The target is a PilZ domain-containing protein from Oceanospirillaceae.

Target sequence: MSYNARQYQEKRHFIRMQIDAPASLRLSSGEEIDLTCLDLSSCGVQLQSDKPLPLGASAELCLSSCGGPVAPLSAKIKLCRHESISDSEYRTGAVIESFL

Starting binder sequence: SYKKELKKIIEMLSEEKREKIKEALIKGEDELIKKAVEIVKDVAKENGYEDFAEDLEYLGKNTPKLARAVLAIVMFQ

Predicted structure:
């Protein structure tokens, strides 16, 4: 099996699911920030917000089930990557530390 | 997108299977979620979505809480 084929198979098991779902972030300060979860996997998330998020911070992500009978997903995450798209659009990558 | 593909598969389910999955999502027990994911995976595989079925199998086995959230987003909007 070539490098490309083996690497493709391993990448297959780390699925990034683009869901574009409303979410909220609770910082250790107690501040809550409403934002969008663009995608997630078993180990990471990409978030979109209208202001920058603090890199290196730990936070609790709550993936909304707005109005539905299913409890929201809660996860502890660590913000590790930041990208300014525009003055009002920021993307932040985070590692998922645990599901609550 | 993943959301779009999952929505297509959900539409292939019988009403009985959709209701069974919704009950599992509401209850939220990991073993019920795993069974619900298996139902979706089987329908995906039967309808030619084999790569997607493999992804669902991985998700259900390894992170049922995540599977619950993803299914709920699609099924309850």
């Amino acid at each position: 099996m070539s490098y490309n084929a083996r690497q493709y198979q391993e990448k297959r098991h780390f699925i990034r699911m683009q869901i574009d779902a409303p979410a909220s972030l609770r910082l250790s300060s107690g501040e809550e920030i409403d934002l969008t979860c663009l995608d997630l996997s078993s180990c990471g998330v990409q978030l979109q917000s209208d202001k920058p998020l603090p890199l290196g911070a730990s936070a609790e992500l709550c993936l909304s089930s707005c109005g539905g009978p299913v409890a929201p997903l809660s996860a502890k995450i660590k913000l590790c990557r930041h990208e300014s798209i525009s003055d009002s659009e920021y993307r932040t990558g985070a590692v998922i530390e645990s599901f609550l | 997108s993943y959301k779009k593909e999952l929505k297509k598969i959900i539409e292939m389910l019988s009403e009985e299977k959709r209701e069974k999955i919704k009950e599992a999502l509401i209850k939220g027990e990991d073993e019920l979620i795993k069974k619900a994911v298996e139902i979706v995976k089987d329908v995906a595989k039967e309808n030619g979505y084999e790569d997607f079925a493999e992804d669902l199998e991985y998700l259900g086995k390894n992170t049922p809480k995540l599977a619950r959230a993803v299914l709920a987003i699609v099924m309850f909007q």

All structures and binding outcomes described here are computed predictions, not measurements.

## Candidate 1: F52I + K65R

With F52I + K65R, the binder is predicted to hold the target about as tightly as the starting design, which remains the current lead. Binder position 52 makes no consistent target contact with either side chain. R65 still rests on target F99, but hydrogen-bonds to the backbone of target L100 where lysine packed against that residue.

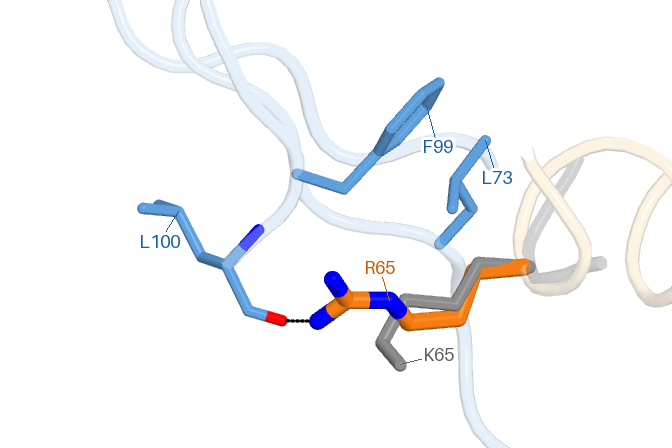
K65R beside target L73, F99 and L100, with the old side chain gray, the new one orange and target residues blue. The close-ups each come from a single predicted structure, whose polar contacts are dashed; a bond that most other predictions lack is treated as absent in the text.

## Candidate 2: D55W + L66E

Versus the current lead, D55W + L66E is predicted to bind worse. In the lead, binder D55 touches target I15, and binder L66 lies against target L40, S41, S42 and F99. The variant cannot be placed reliably. A charge in that partly nonpolar patch may be costly, as may tryptophan's bulk, but the effects cannot be separated.

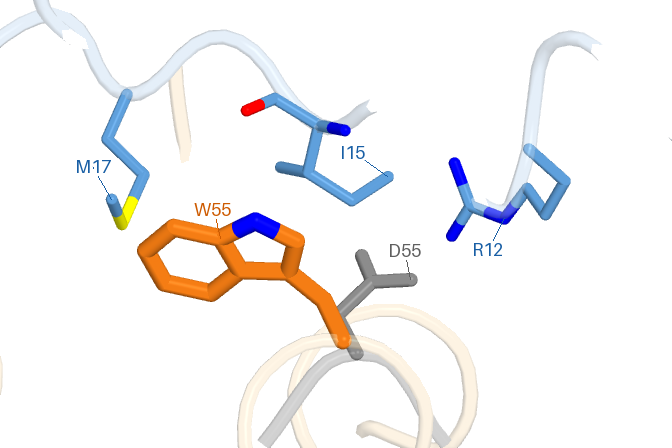
D55W laid onto the earlier pose, near target R12, I15 and M17.

## Candidate 3: A72E

The computed consequence of A72E is a loss in binding. Binder A72, in helix 5, sits against target V70, while the glutamate variant has no dependable bound arrangement. A longer, charged side chain plausibly makes a poor neighbor for this valine.

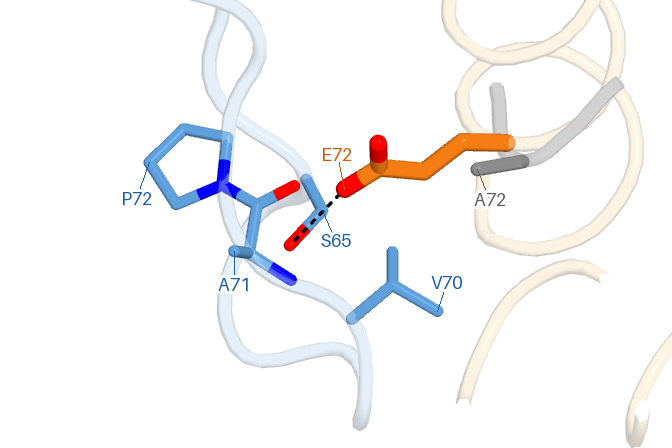
A72E with target S65, V70, A71 and P72.

## Candidate 4: I26L + T63S

When the binder is modified through I26L + T63S, its predicted affinity holds steady. Leucine preserves the contact of helix 2 with target P69. The smaller serine only grazes target S42, whereas threonine met both S42 and F99. The binder shifts, its Y2 leaving target I15 while its S1 and K3 engage target Q18, perhaps in compensation.

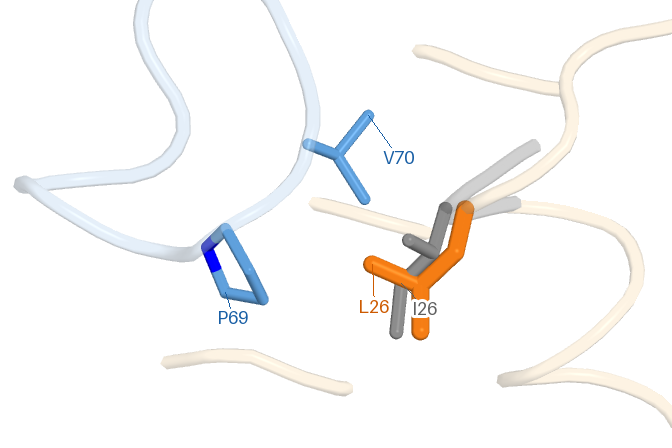
I26L beside target P69 and V70.

## Candidate 5: F76I

F76I is expected to be detrimental to binding relative to the current lead. F76, in the binder's C-terminal tail, covers target loop residues P69 and V70. With isoleucine, the binder's placement becomes uncertain. A side chain branched so near the backbone may fit this loop poorly, despite being hydrophobic.

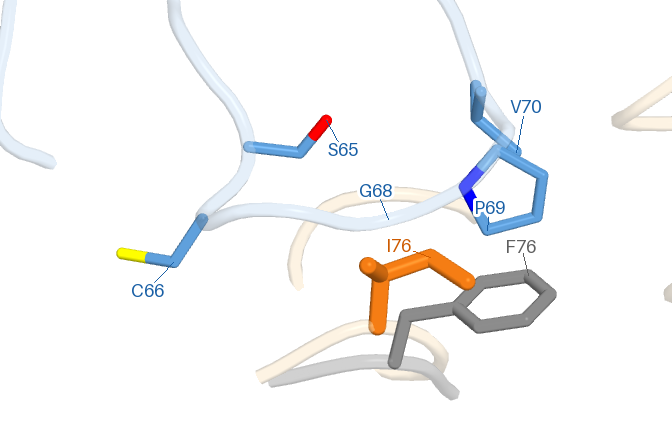
F76I with target S65, C66, G68, P69 and V70.

## Candidate 6: L25R

Should L25R be adopted, the target is predicted to be held more weakly. Binder L25, in helix 2, only brushes target V70, and the variant finds no convincing position on the target. So slight a contact does not explain the loss, although arginine might disturb the binder's own packing.

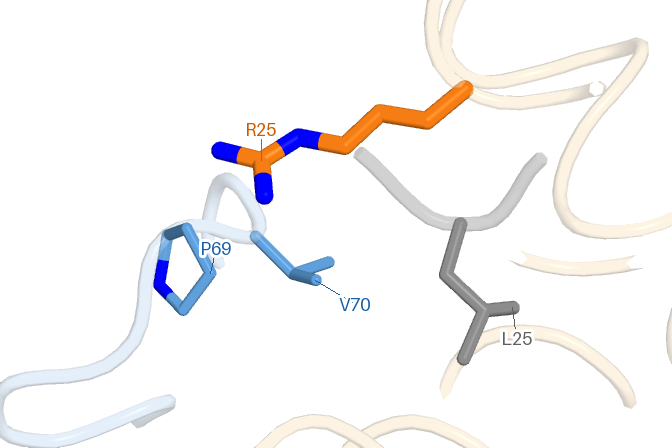
L25R laid onto the earlier pose, near target P69 and V70.

## Candidate 7: L59Y + I73L

Against the current lead, L59Y + I73L is modelled as binding about equally well. Binder L59, in helix 4, has no regular partner, but tyrosine reaches target M17, S41 and S42 and hydrogen-bonds to the backbone of target I15. Binder L73 keeps target I19 and adds A21. These extra contacts bring no clear advantage, and the pair is not retained.

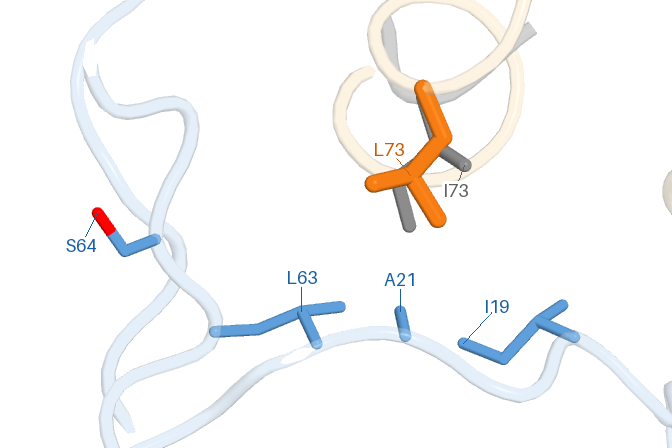
I73L among target I19, A21, L63 and S64.

## Candidate 8: A72T

A72T makes no appreciable difference to predicted binding. Threonine leans on target V70 just as alanine does. Elsewhere, binder Y58 picks up target I15 and binder T63 leaves target F99. The contrast with A72E suggests that this site accepts a modest, uncharged side chain more readily than a long acidic one.

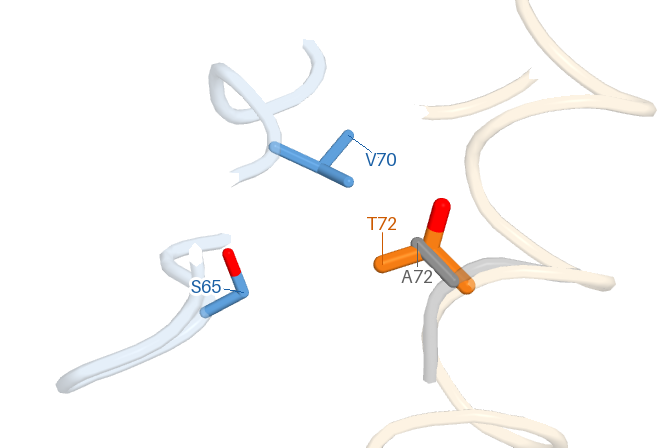
A72T beside target S65 and V70.

## Candidate 9: Y2F

Through Y2F, the binder's predicted affinity rises sharply, and this candidate becomes the current lead. Either ring, at the start of helix 1, lies on target I15 and M17. Binder K3 now hydrogen-bonds to the backbone of target Q18, and binder D55 exchanges its contact with target I15 for a hydrogen bond to H13. Removing the hydroxyl may let the ring settle better on this nonpolar surface, aligning the polar groups around it.

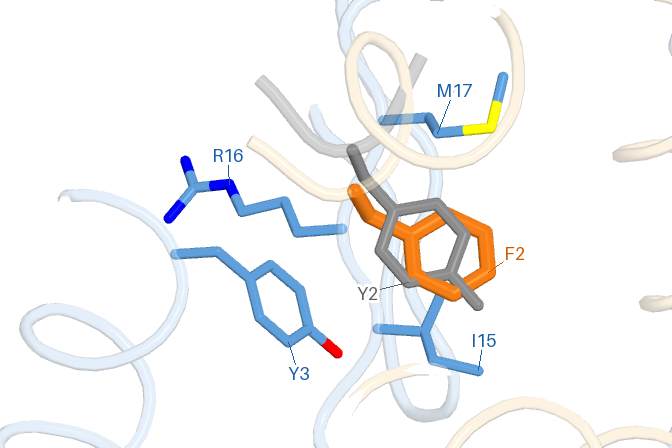
Y2F near target Y3, I15, R16 and M17, with the old binder laid onto the new pose.

## Candidate 10: D55F

D55F is predicted to harm binding relative to the new lead. The phenylalanine in helix 4 contacts target I15 and M17 but cannot supply aspartate's hydrogen bond to target H13. As the binder shifts, its F2 loses target I15 and its K3 loses the bond to target Q18. The added ring may compete for a surface that F2 already occupies.

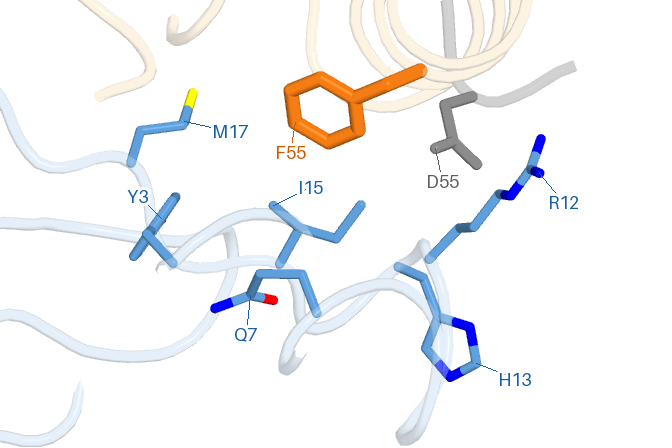
D55F with target residues including R12, H13, I15 and M17.

## Candidate 11: F2W + A72E

With F2W + A72E, the target is expected to be held far more weakly. The larger W2 keeps target M17 but not I15, while E72 hydrogen-bonds to target S65, stays on V70 and leaves C66. The binder moves, losing its hydrogen bonds to target Q18 and H13. Since A72E is unfavorable alone in the starting design, tryptophan cannot be assigned all the blame.

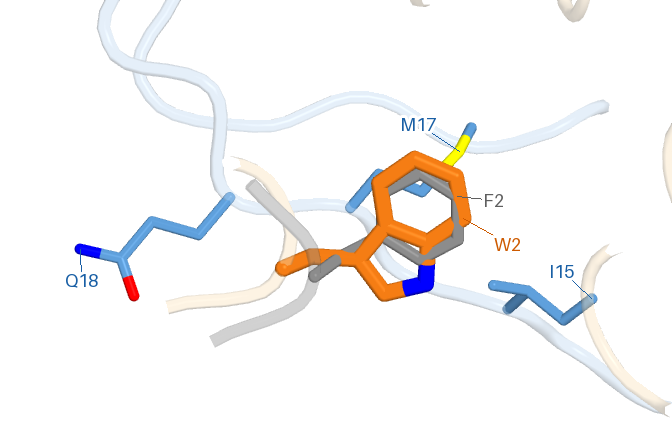
F2W near target I15, M17 and Q18, with the old binder laid onto the new pose.

## Candidate 12: R68Q

Compared with the current lead, R68Q is predicted to bind about equally well, and it is not carried forward. Both side chains extend from helix 5 onto target V70. That contact probably relies on their methylene groups, leaving the positive charge dispensable.

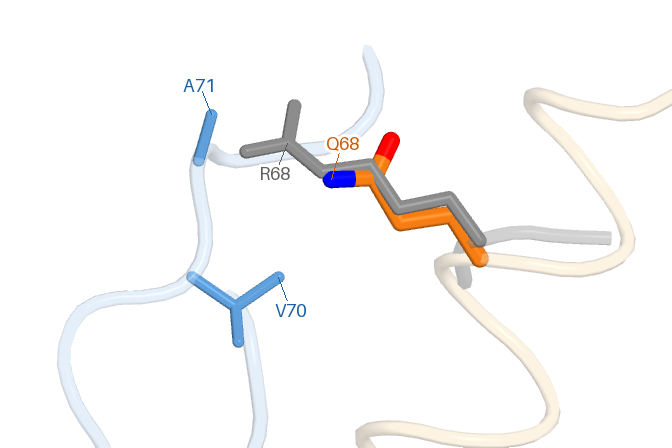
R68Q beside target V70 and A71.

## Candidate 13: K45I + F76L

The modelled result of K45I + F76L is a gain in binding, and both substitutions enter the current lead. Position 45, in binder helix 3, has no persistent target contact before or after. Where F76 spread across target G67 through V70, leucine touches only V70. Binder A72 and I73 now meet target P72, and binder Q77 hydrogen-bonds to the backbone of target S64. The smaller residue may let this end of the binder reseat, though an indirect contribution from K45I cannot be excluded.

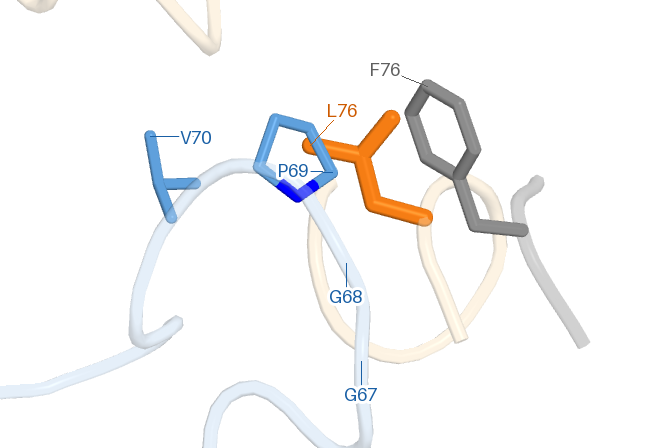
F76L along target G67, G68, P69 and V70.

## Candidate 14: V70F + L76F

When the binder takes on V70F + L76F, its computed affinity stays level, so the lead stands. Binder F70 extends valine's contact with target M17 to I19 and L40, and binder F76 again spans target G67 through V70. The recently acquired contacts with target P72 and S64 disappear, so gains and losses may cancel.

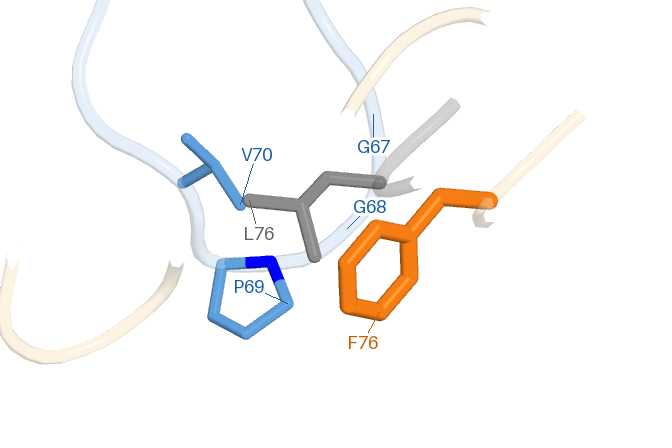
L76F along target G67, G68, P69 and V70.

## Candidate 15: I73L

I73L is expected to benefit binding, and it joins the current lead. This helix 5 residue keeps target I19 and P72 while trading M17 for L63. Leucine branches farther from the backbone than isoleucine, which may suit this hydrophobic recess. The same substitution is part of the neutral candidate 7, so its value may depend on the intervening changes, or may be masked there by L59Y.

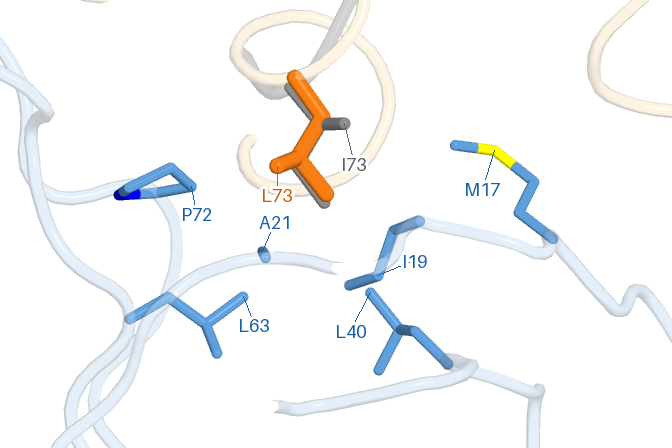
I73L among target M17, I19, A21, L40, L63 and P72.

## Candidate 16: E54D

Should E54D be adopted, the predicted hold on the target becomes far weaker. Binder E54, in helix 4, forms a salt bridge with target R12, and the aspartate variant yields no trustworthy complex. The charge is the same but the side chain is one methylene shorter, suggesting that reach is important here.

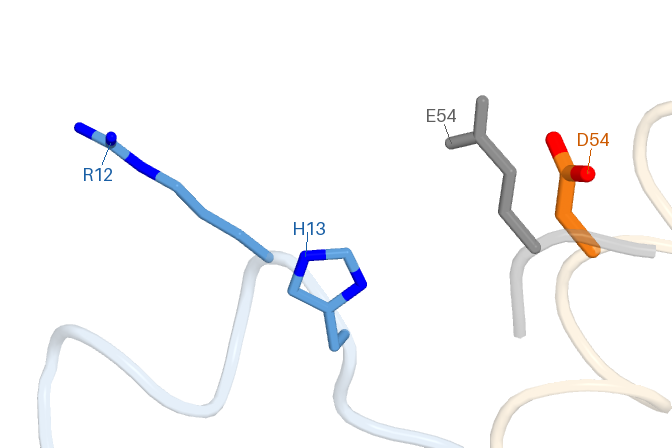
E54D beside target R12 and H13.

## Candidate 17: K65I

Versus the current lead, K65I is predicted to bind far worse. Isoleucine keeps lysine's contact with target F99 and adds target L73, but the binder shifts. Its F2 leaves target I15, and its K3 loses target M17 and the hydrogen bond to Q18. Given the earlier tolerance of arginine, a long, flexible, basic side chain may fit here without displacing distant contacts.

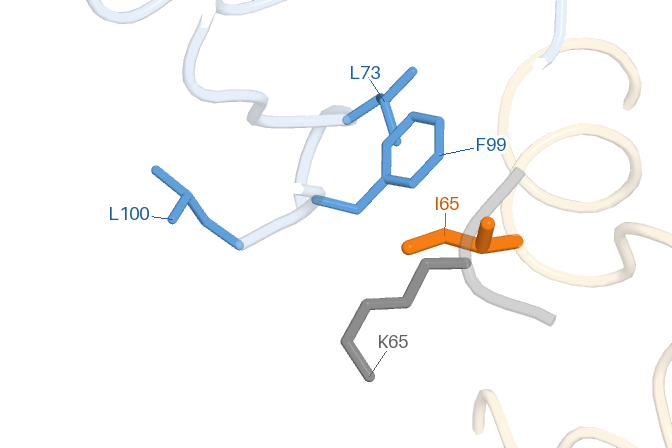
K65I beside target L73, F99 and L100.

## The resulting design

The best design is candidate 15, which carries Y2F + K45I + I73L + F76L. It is predicted to bind far better than the starting design, with a confidently modelled interface.

Final binder sequence: SFKKELKKIIEMLSEEKREKIKEALIKGEDELIKKAVEIVKDVAIENGYEDFAEDLEYLGKNTPKLARAVLALVMLQ

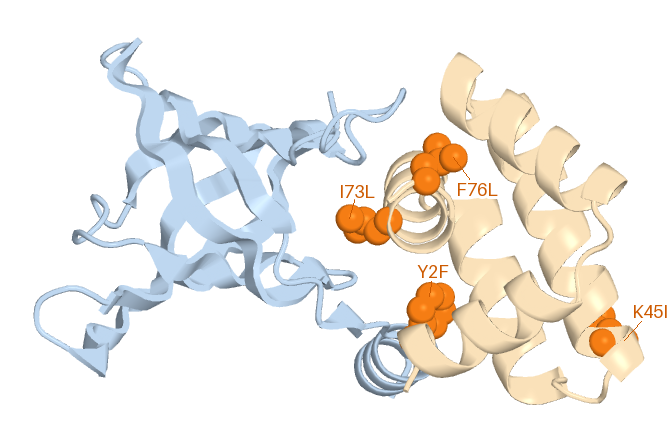
The whole final complex, with the target pale blue, the binder pale orange and side chains that differ from the start as orange spheres.

The predictions favor hydrophobic side chains of well-matched shape. Phenylalanine at binder position 2 covers target I15 and M17, and leucine at binder position 73 fits among target I19, L63 and P72. Binder L66 lies against target I15, L40 and F99. At binder position 76, leucine or phenylalanine can serve against target V70, with leucine present in the best design.

Around this core, they favor precisely placed polar groups: binder E54 reaching target R12, binder D55 bonding to target H13, and binder K3 and Q77 bonding to the target backbone at Q18 and S64. Binder position 65 suits lysine or arginine, and position 72 a small, uncharged residue.

On the binder, the predictions disfavor a shortened acid at 54, an aromatic ring at 55, isoleucine at 65 or 76, arginine at 25 and glutamate at 72. Tryptophan at 2 and glutamate at 66 are also suspect, although each appears only in a pair. Added nonpolar contact is a poor trade when it displaces binder F2 and K3 from the target segment running from I15 to Q18.